User: A tryptophan wedged between two prolines marks this site on a DUF1569 domain-containing protein from a Bryobacteraceae bacterium. I have a 93-residue helical minibinder for it.

Target: MKSLSDPQHRVAIVERIKTVHPESRAVWGRMNAHQMLCHCTDAFRVAFGEKTVSPAPWPIPGRLLKLGALWFPVAWPKNVATRPEIDQAGGAGTNPTDFTLDRRKLIGSLDRFCRTDLELAGAVHPIFGSMSSADWKRWAWLHLDHHLRQFGC

Starting binder: MTPEERKARARVIAAGLLALAVVAGRKAEATGKHNPELDELEALLKKFPKDVLEEILEFAQDQLADMDEGDDPELYAGVKTMIKVLKKVIASQ

Here is the predicted structure of the unmutated complex.
């Protein structure tokens, strides 16, 4: 399974981020490409505990959602509503500023994420709850891959 | 909520319960007996309104129709188990 634990997967996902263009078209959802870059950066801020996200509205234990989302061979569903605090298309997600700067911020956040042991830091995912270091690295790859595929990247 | 967002919800719920459904189905197949994972799956599904359960069922049935049992027998059996429990819960409402 692909994960940011693997340096080859890290390099590949960074190169995919670099292919994102201001005119890249969404295959699904309401975000534009610039908003997607800001959304992914906000997701890293949530992982670092720098942004707070309301709980998911589903009555399923976070541990089960985690197992299904991260460790089963099923692609993440398109068009899942994001939490409003990191929603760029109609919520309180961080607004785009400069495309080149905002792409650079995402790559920097990814680099910081790969250098940080979030399990040791006691970080908790707002939907999945407790996360191992392997869970965090798997989540980050899946989340980035999902949104990059959303824009054909 | 748009139709696409309702479908995505059903897929997330199904994915979140699939690991439990696989374990429950494997245990039932090995022992022929009821097990705590089946009880937990049923209890979680009972928390949803009927219209949500019907959306989850539709998705699970579509997924099963696209699957080849030979490719992943345990996953295939897990999806079948989820469908069985969904039908039971819907019928009880």
């Amino acid at each position: 399974m692909k994960s940011l634990s693997d340096p080859q997967h890290r390099v590949a996902i960074v190169e995919r981020i670099k292919t994102v263009h201001p005119e890249s078209r969404a295959v699904w959802g309401r975000m534009n490409a610039h908003q997607m870059l800001c959304h992914c950066t906000d997701a890293f801020r949530v992982a670092f505990g720098e942004k707070t996200v309301s709980p998911a509205p589903w009555p399923i234990p976070g541990r089960l959602l985690k197992l299904g989302a991260l460790w089963f061979p099923v692609a993440w569903p398109k068009n899942v509503a994001t939490r409003p605090e990191i929603d760029q298309a109609g919520g309180a997600g961080t607004n785009p500023t400069d495309f080149t700067l905002d792409r650079r911020k995402l790559i920097g956040s990814l680099d910081r994420f790969c250098r940080t042991d979030l399990e040791l830091a006691g970080a908790v995912h707002p939907i999945f709850g407790s996360m191992s270091s392997a869970d965090w690295k798997r989540w980050a790859w899946l989340h980035l891959d999902h949104h990059l595929r959303q824009f054909g990247c | 909520m748009t139709p696409e967002e309702r479908k995505a919800r059903a897929r997330v719920i199904a994915a979140g319960l699939l690991a439990l459904a696989v374990v429950a189905g494997r245990k039932a197949e090995a022992t022929g007996k009821h097990n705590p994972e089946l009880d937990e799956l049923e209890a979680l599904l009972k928390k949803f309104p009927k219209d949500v359960l019907e959306e989850i069922l539709e998705f699970a049935q579509d997924q099963l129709a696209d699957m080849d049992e030979g490719d992943d027998p345990e996953l295939y059996a897990g999806v079948k188990t989820m469908i069985k429990v969904l039908k039971k819960v819907i019928a009880s409402q």

What are its edits judged on?

Reply: Every structure and outcome here is computed, and none is measured. Each design is compared with the current lead, initially your starting binder.

User: What does A8L/R11L do in the binder's first helix?

Reply: It ranks far worse. A8 originally rests against target V80 and R11 against target P77, but the double leucine has no reliable pose. Crowding is possible, though neither edit is tested alone.

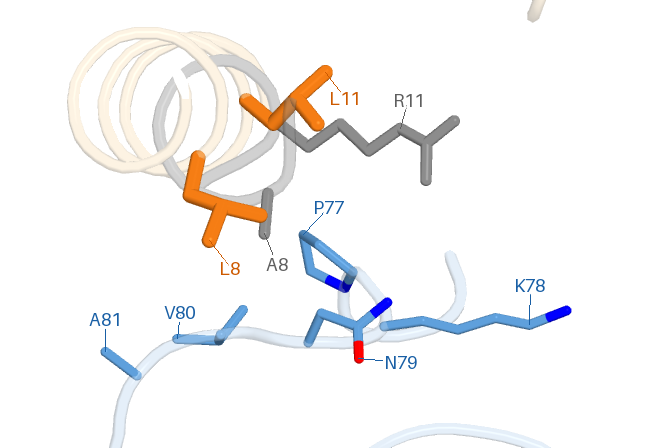
A8L/R11L near target P77 and V80, with old side chains gray, new ones orange and target residues blue. These views use one predicted model apiece and draw its polar contacts as dashes; the discussion ignores those that don't recur across predictions.

User: And I13Y/L20Q?

Reply: The predicted effect is negative. I13 and L20 meet target I60 and L64, both hydrophobic, and the edited binder cannot be placed confidently. A bulky ring or a polar amide may suit those partners poorly.

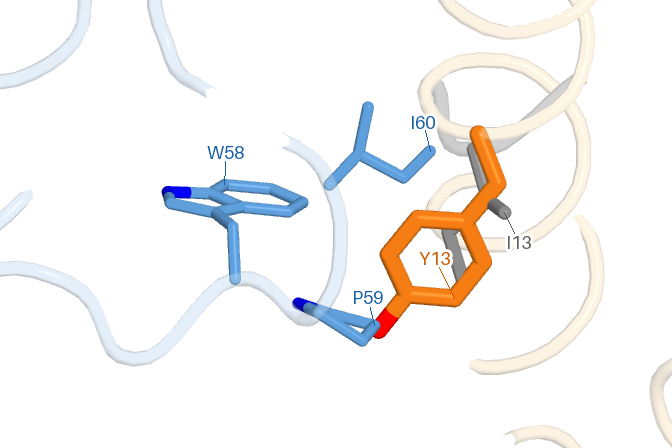
I13Y beside target W58, P59 and I60.

User: How about I13V/E40K?

Reply: This scores below the current lead, with an uncertain pose. Valine shortens the side chain touching target I60, while lysine reverses the charge of E40, which pairs with target R63 from the second helix. Either could hurt.

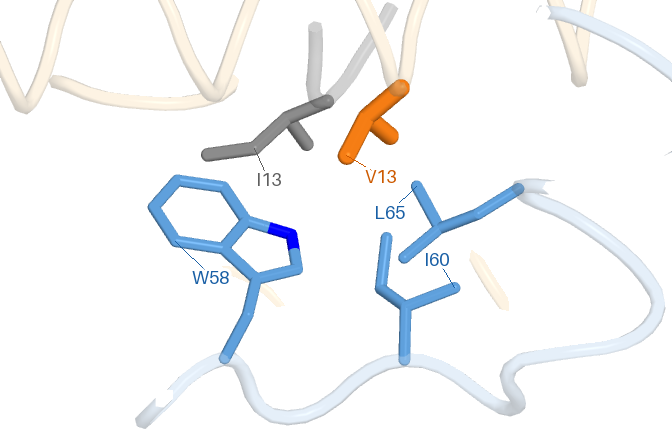
I13V with target W58, I60 and L65.

User: What about A8M/G16A?

Reply: It ranks worse, and no dependable pose emerges. A8 sits against target V80, and G16 just grazes target L64 and L65. Both edits add volume where room may be limited.

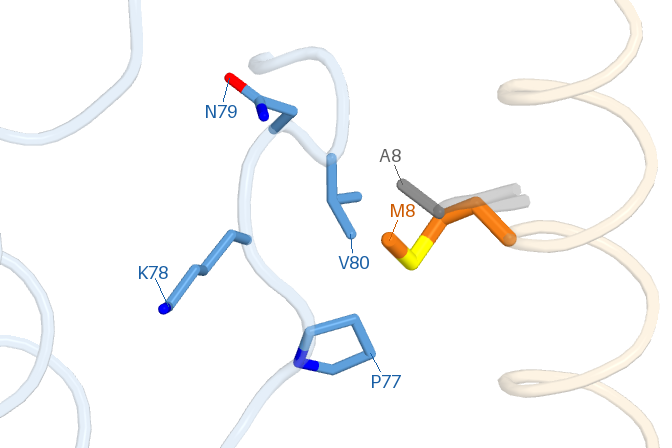
A8M along target P77 through V80.

User: How does V12I/E40L fare?

Reply: It scores far below the current lead, without a trustworthy placement. Isoleucine enlarges V12, which nestles against target W58 and V80, and leucine cannot form E40's salt bridge to target R63. Their effects are not separable here.

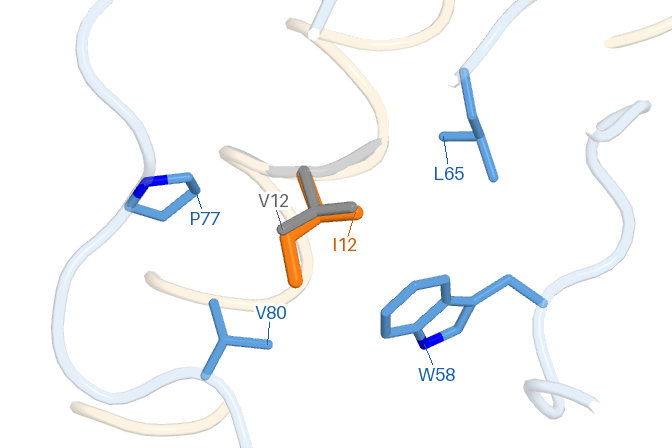
V12I among target W58, L65, P77 and V80.

User: And E40F by itself?

Reply: The predicted effect is strongly negative, and the pose is again uncertain. This single edit suggests that the acid facing target R63 matters, although the ring's bulk could also contribute.

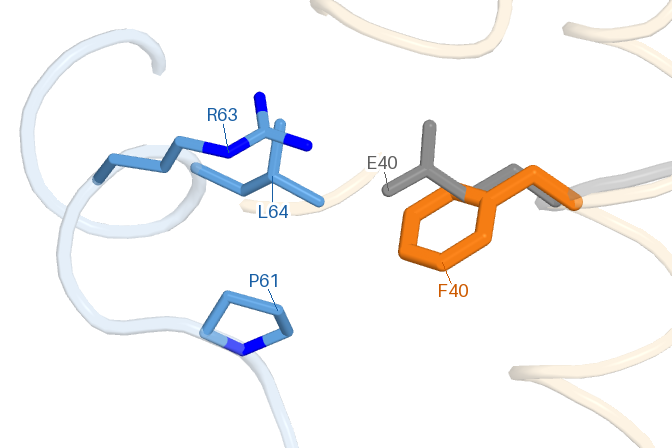
E40F laid onto the earlier design's pose, near target P61, R63 and L64.

User: What happens with R11Q/Q63M?

Reply: It ranks far better and becomes the current lead. Q11 keeps arginine's contact with target P77 and adds a hydrogen bond to the backbone of target A75. Binder V12 now reaches that proline too. In the third helix, M63 brushes target V74, where glutamine had no steady contact. The hydrogen bond is a plausible contributor, but the edits arrive together.

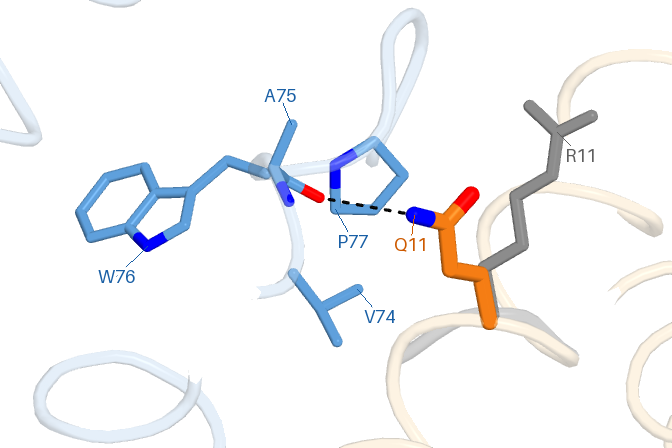
R11Q beside target V74 through P77.

User: What does L18E/E40T do?

Reply: It falls far below the current lead in score, with no convincing pose. Glutamate puts a charge where L18 meets target F72, and threonine removes the charge facing target R63. Both look chemically costly.

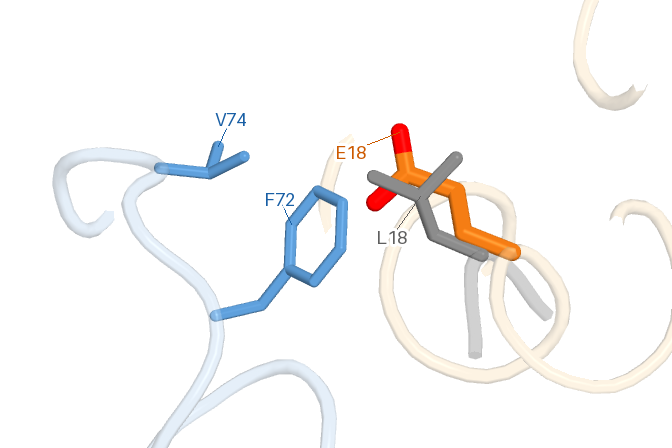
L18E near target F72 and V74.

User: And L18M?

Reply: The predicted effect is positive, so M18 is carried forward. Like leucine, it lies against target F72. Binder A15 and M63 gain contact with that ring while A19 loses it, and A8 picks up target P77. Flexible methionine may let the helix settle more comfortably around the ring.

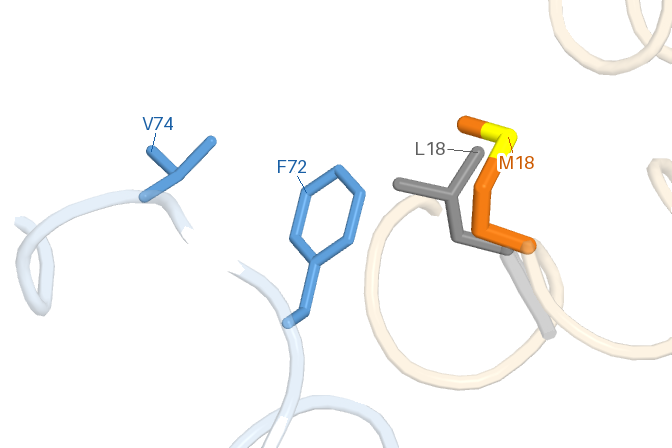
L18M with target F72 and V74.

User: How about L17Q/M18L?

Reply: That ranks far worse, leaving the pose unresolved. Restoring leucine at target F72 undoes the previous gain, but an earlier lead held its pose with L18. Suspicion therefore also falls on Q17, a polar replacement for the leucine against target I60.

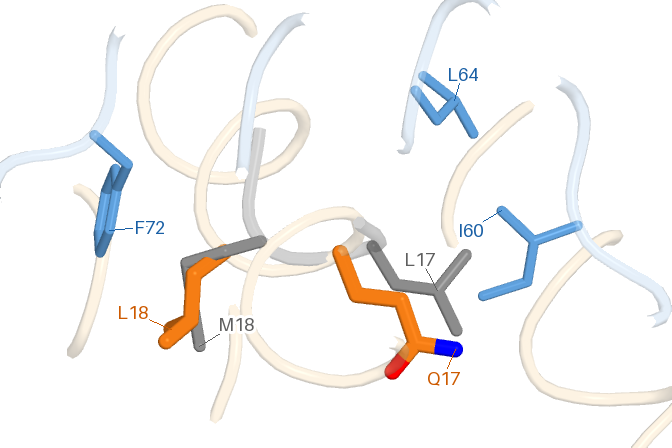
L17Q/M18L near target I60, L64 and F72.

User: What about R9K/M63Q?

Reply: It scores above the current lead and replaces it. K9 lies against target W58 as arginine did, and binder position 63 trades target F72 for V74. Binder A8, I13 and A19 gain target N79, P59 and L67, respectively. Meanwhile Q11 loses its hydrogen bond, V12 leaves target V80 and A15 leaves target F72. These mixed shifts single out neither edit, but they suggest that M63 and the hydrogen bond are both dispensable.

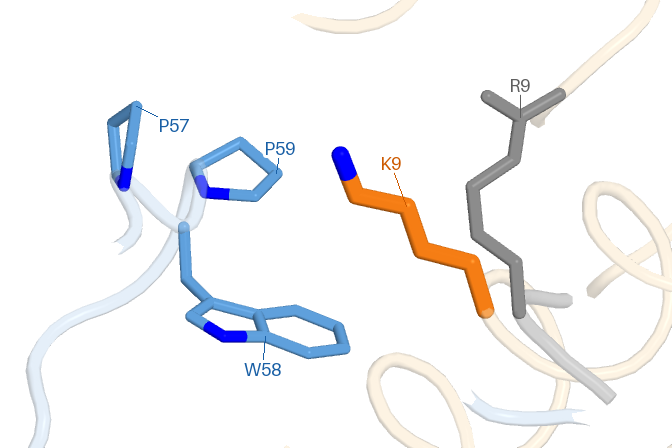
R9K beside target P57, W58 and P59.

User: And A8Y/A19F?

Reply: The predicted effect is strongly negative, with no credible pose. A8 fits against target P77, N79 and V80, and A19 against target L67 and F72. Aromatic rings may overfill one or both spaces.

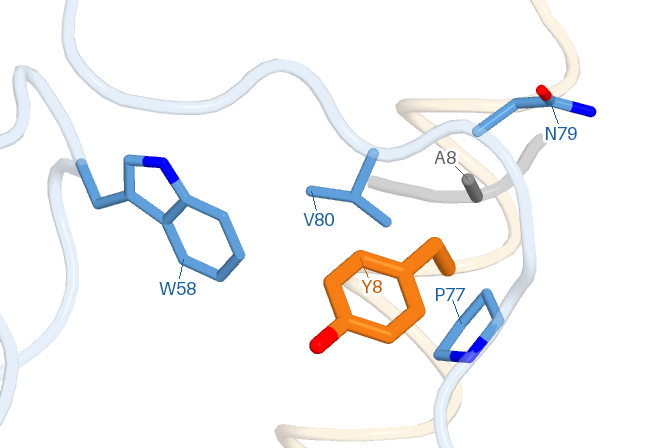
A8Y among target W58, P77, N79 and V80.

User: How does A15M/D66E do?

Reply: It ranks far worse. Alanine touches target G68, and methionine extends to target A69 and P77 as well. Binder V12 regains target V80, but I13 loses target W58 and P59, and A8 loses target P77. Position 66, in the third helix, has no steady target contact either way. The helix may shift unfavorably, though the cause is unclear.

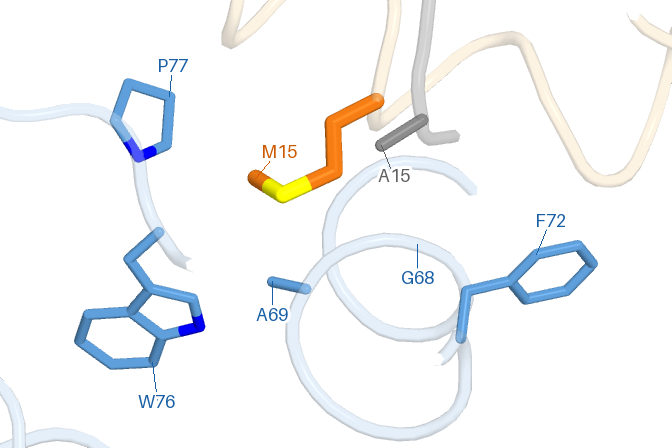
A15M near target G68, A69, F72, W76 and P77.

User: And A15M/E55L?

Reply: This one ranks better, and both edits join the current lead. M15 now spans target G68, V74 and P77, plausibly filling space that alanine leaves open. Binder E5 gains target A81, while A8 loses target P77. Position 55, also in the third helix, makes no steady target contact before or after. The two A15M designs thus differ only away from the interface, and the contacts do not fully explain their opposite outcomes.

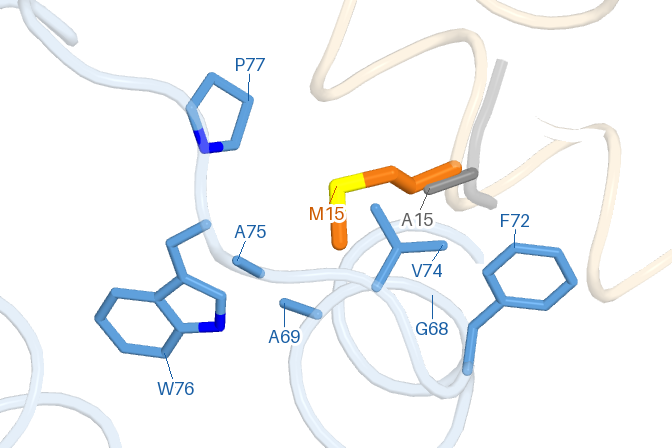
A15M with target G68, A69, F72 and V74 through P77.

User: What does A8M do alone?

Reply: It scores below the current lead. Methionine keeps alanine's contact with target V80, but binder E5, Q11 and F59 lose target A81, P77 and V74, respectively. The longer side chain may prop the interface apart, which fits every design that enlarges A8.

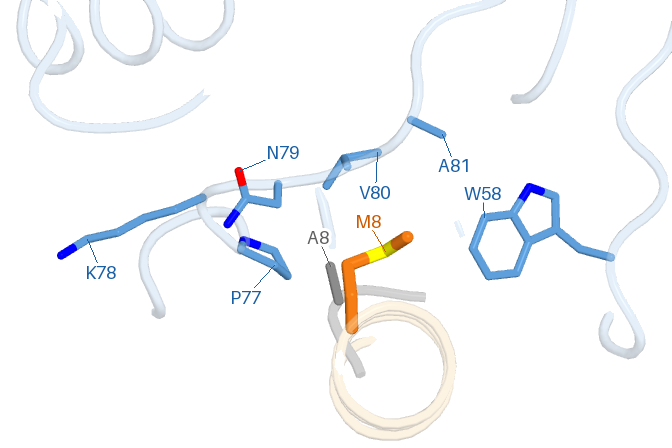
A8M beside target W58 and P77 through A81.

User: How about L20W/L75R?

Reply: The predicted effect is negative. W20 still meets target L64, and R75, in the fourth helix, still meets target F72 and P73. However, binder E40 loses its salt bridge to target R63, and L44 loses target P61. Added bulk or charge may displace the second helix, but neither edit is isolated.

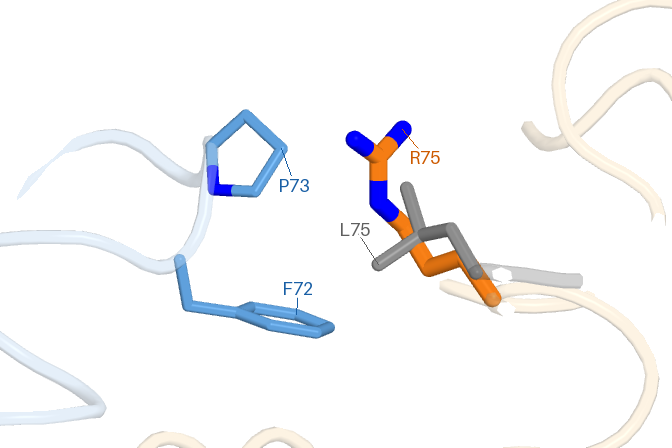
L75R next to target F72 and P73.

User: Which design comes out on top, and what does this target want?

Reply: The design carrying R9K/Q63-neutral edits at five positions, R9K/R11Q/A15M/L18M/E55L, ranks far better than the start and has a confidently predicted interface.

Final binder: MTPEERKAKAQVIAMGLMALAVVAGRKAEATGKHNPELDELEALLKKFPKDVLELILEFAQDQLADMDEGDDPELYAGVKTMIKVLKKVIASQ

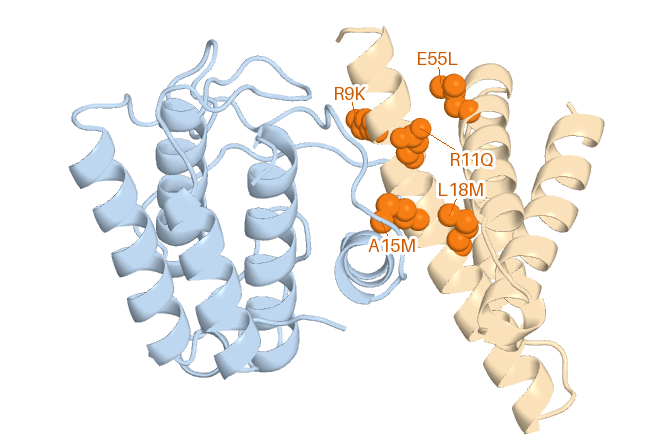
The final complex, with the target pale blue, the binder pale orange and side chains that differ from the start as orange spheres.

The predictions favor a mostly hydrophobic first helix. Binder V12, I13, L17 and L20 cover target W58, I60 and L64, while flexible M18 meets target F72. M15 reaches target G68, V74 and P77, though its value depends on the accompanying edit. Binder L44 and F48 support the target's P59 to P61 stretch, and L75 covers target F72 and P73.

Around that core, the predictions favor an acid at binder position 40 for target R63 and glutamine at 11 against target P77. In the final model, binder K9 also hydrogen bonds to the backbone of target P57, and E5 forms a salt bridge with target R30.

They favor keeping A8 small and, less certainly, A19 and G16. Designs that replace E40 or enlarge A8 consistently rank worse. So do those putting polar or aromatic side chains into the hydrophobic core, although that evidence comes from paired edits.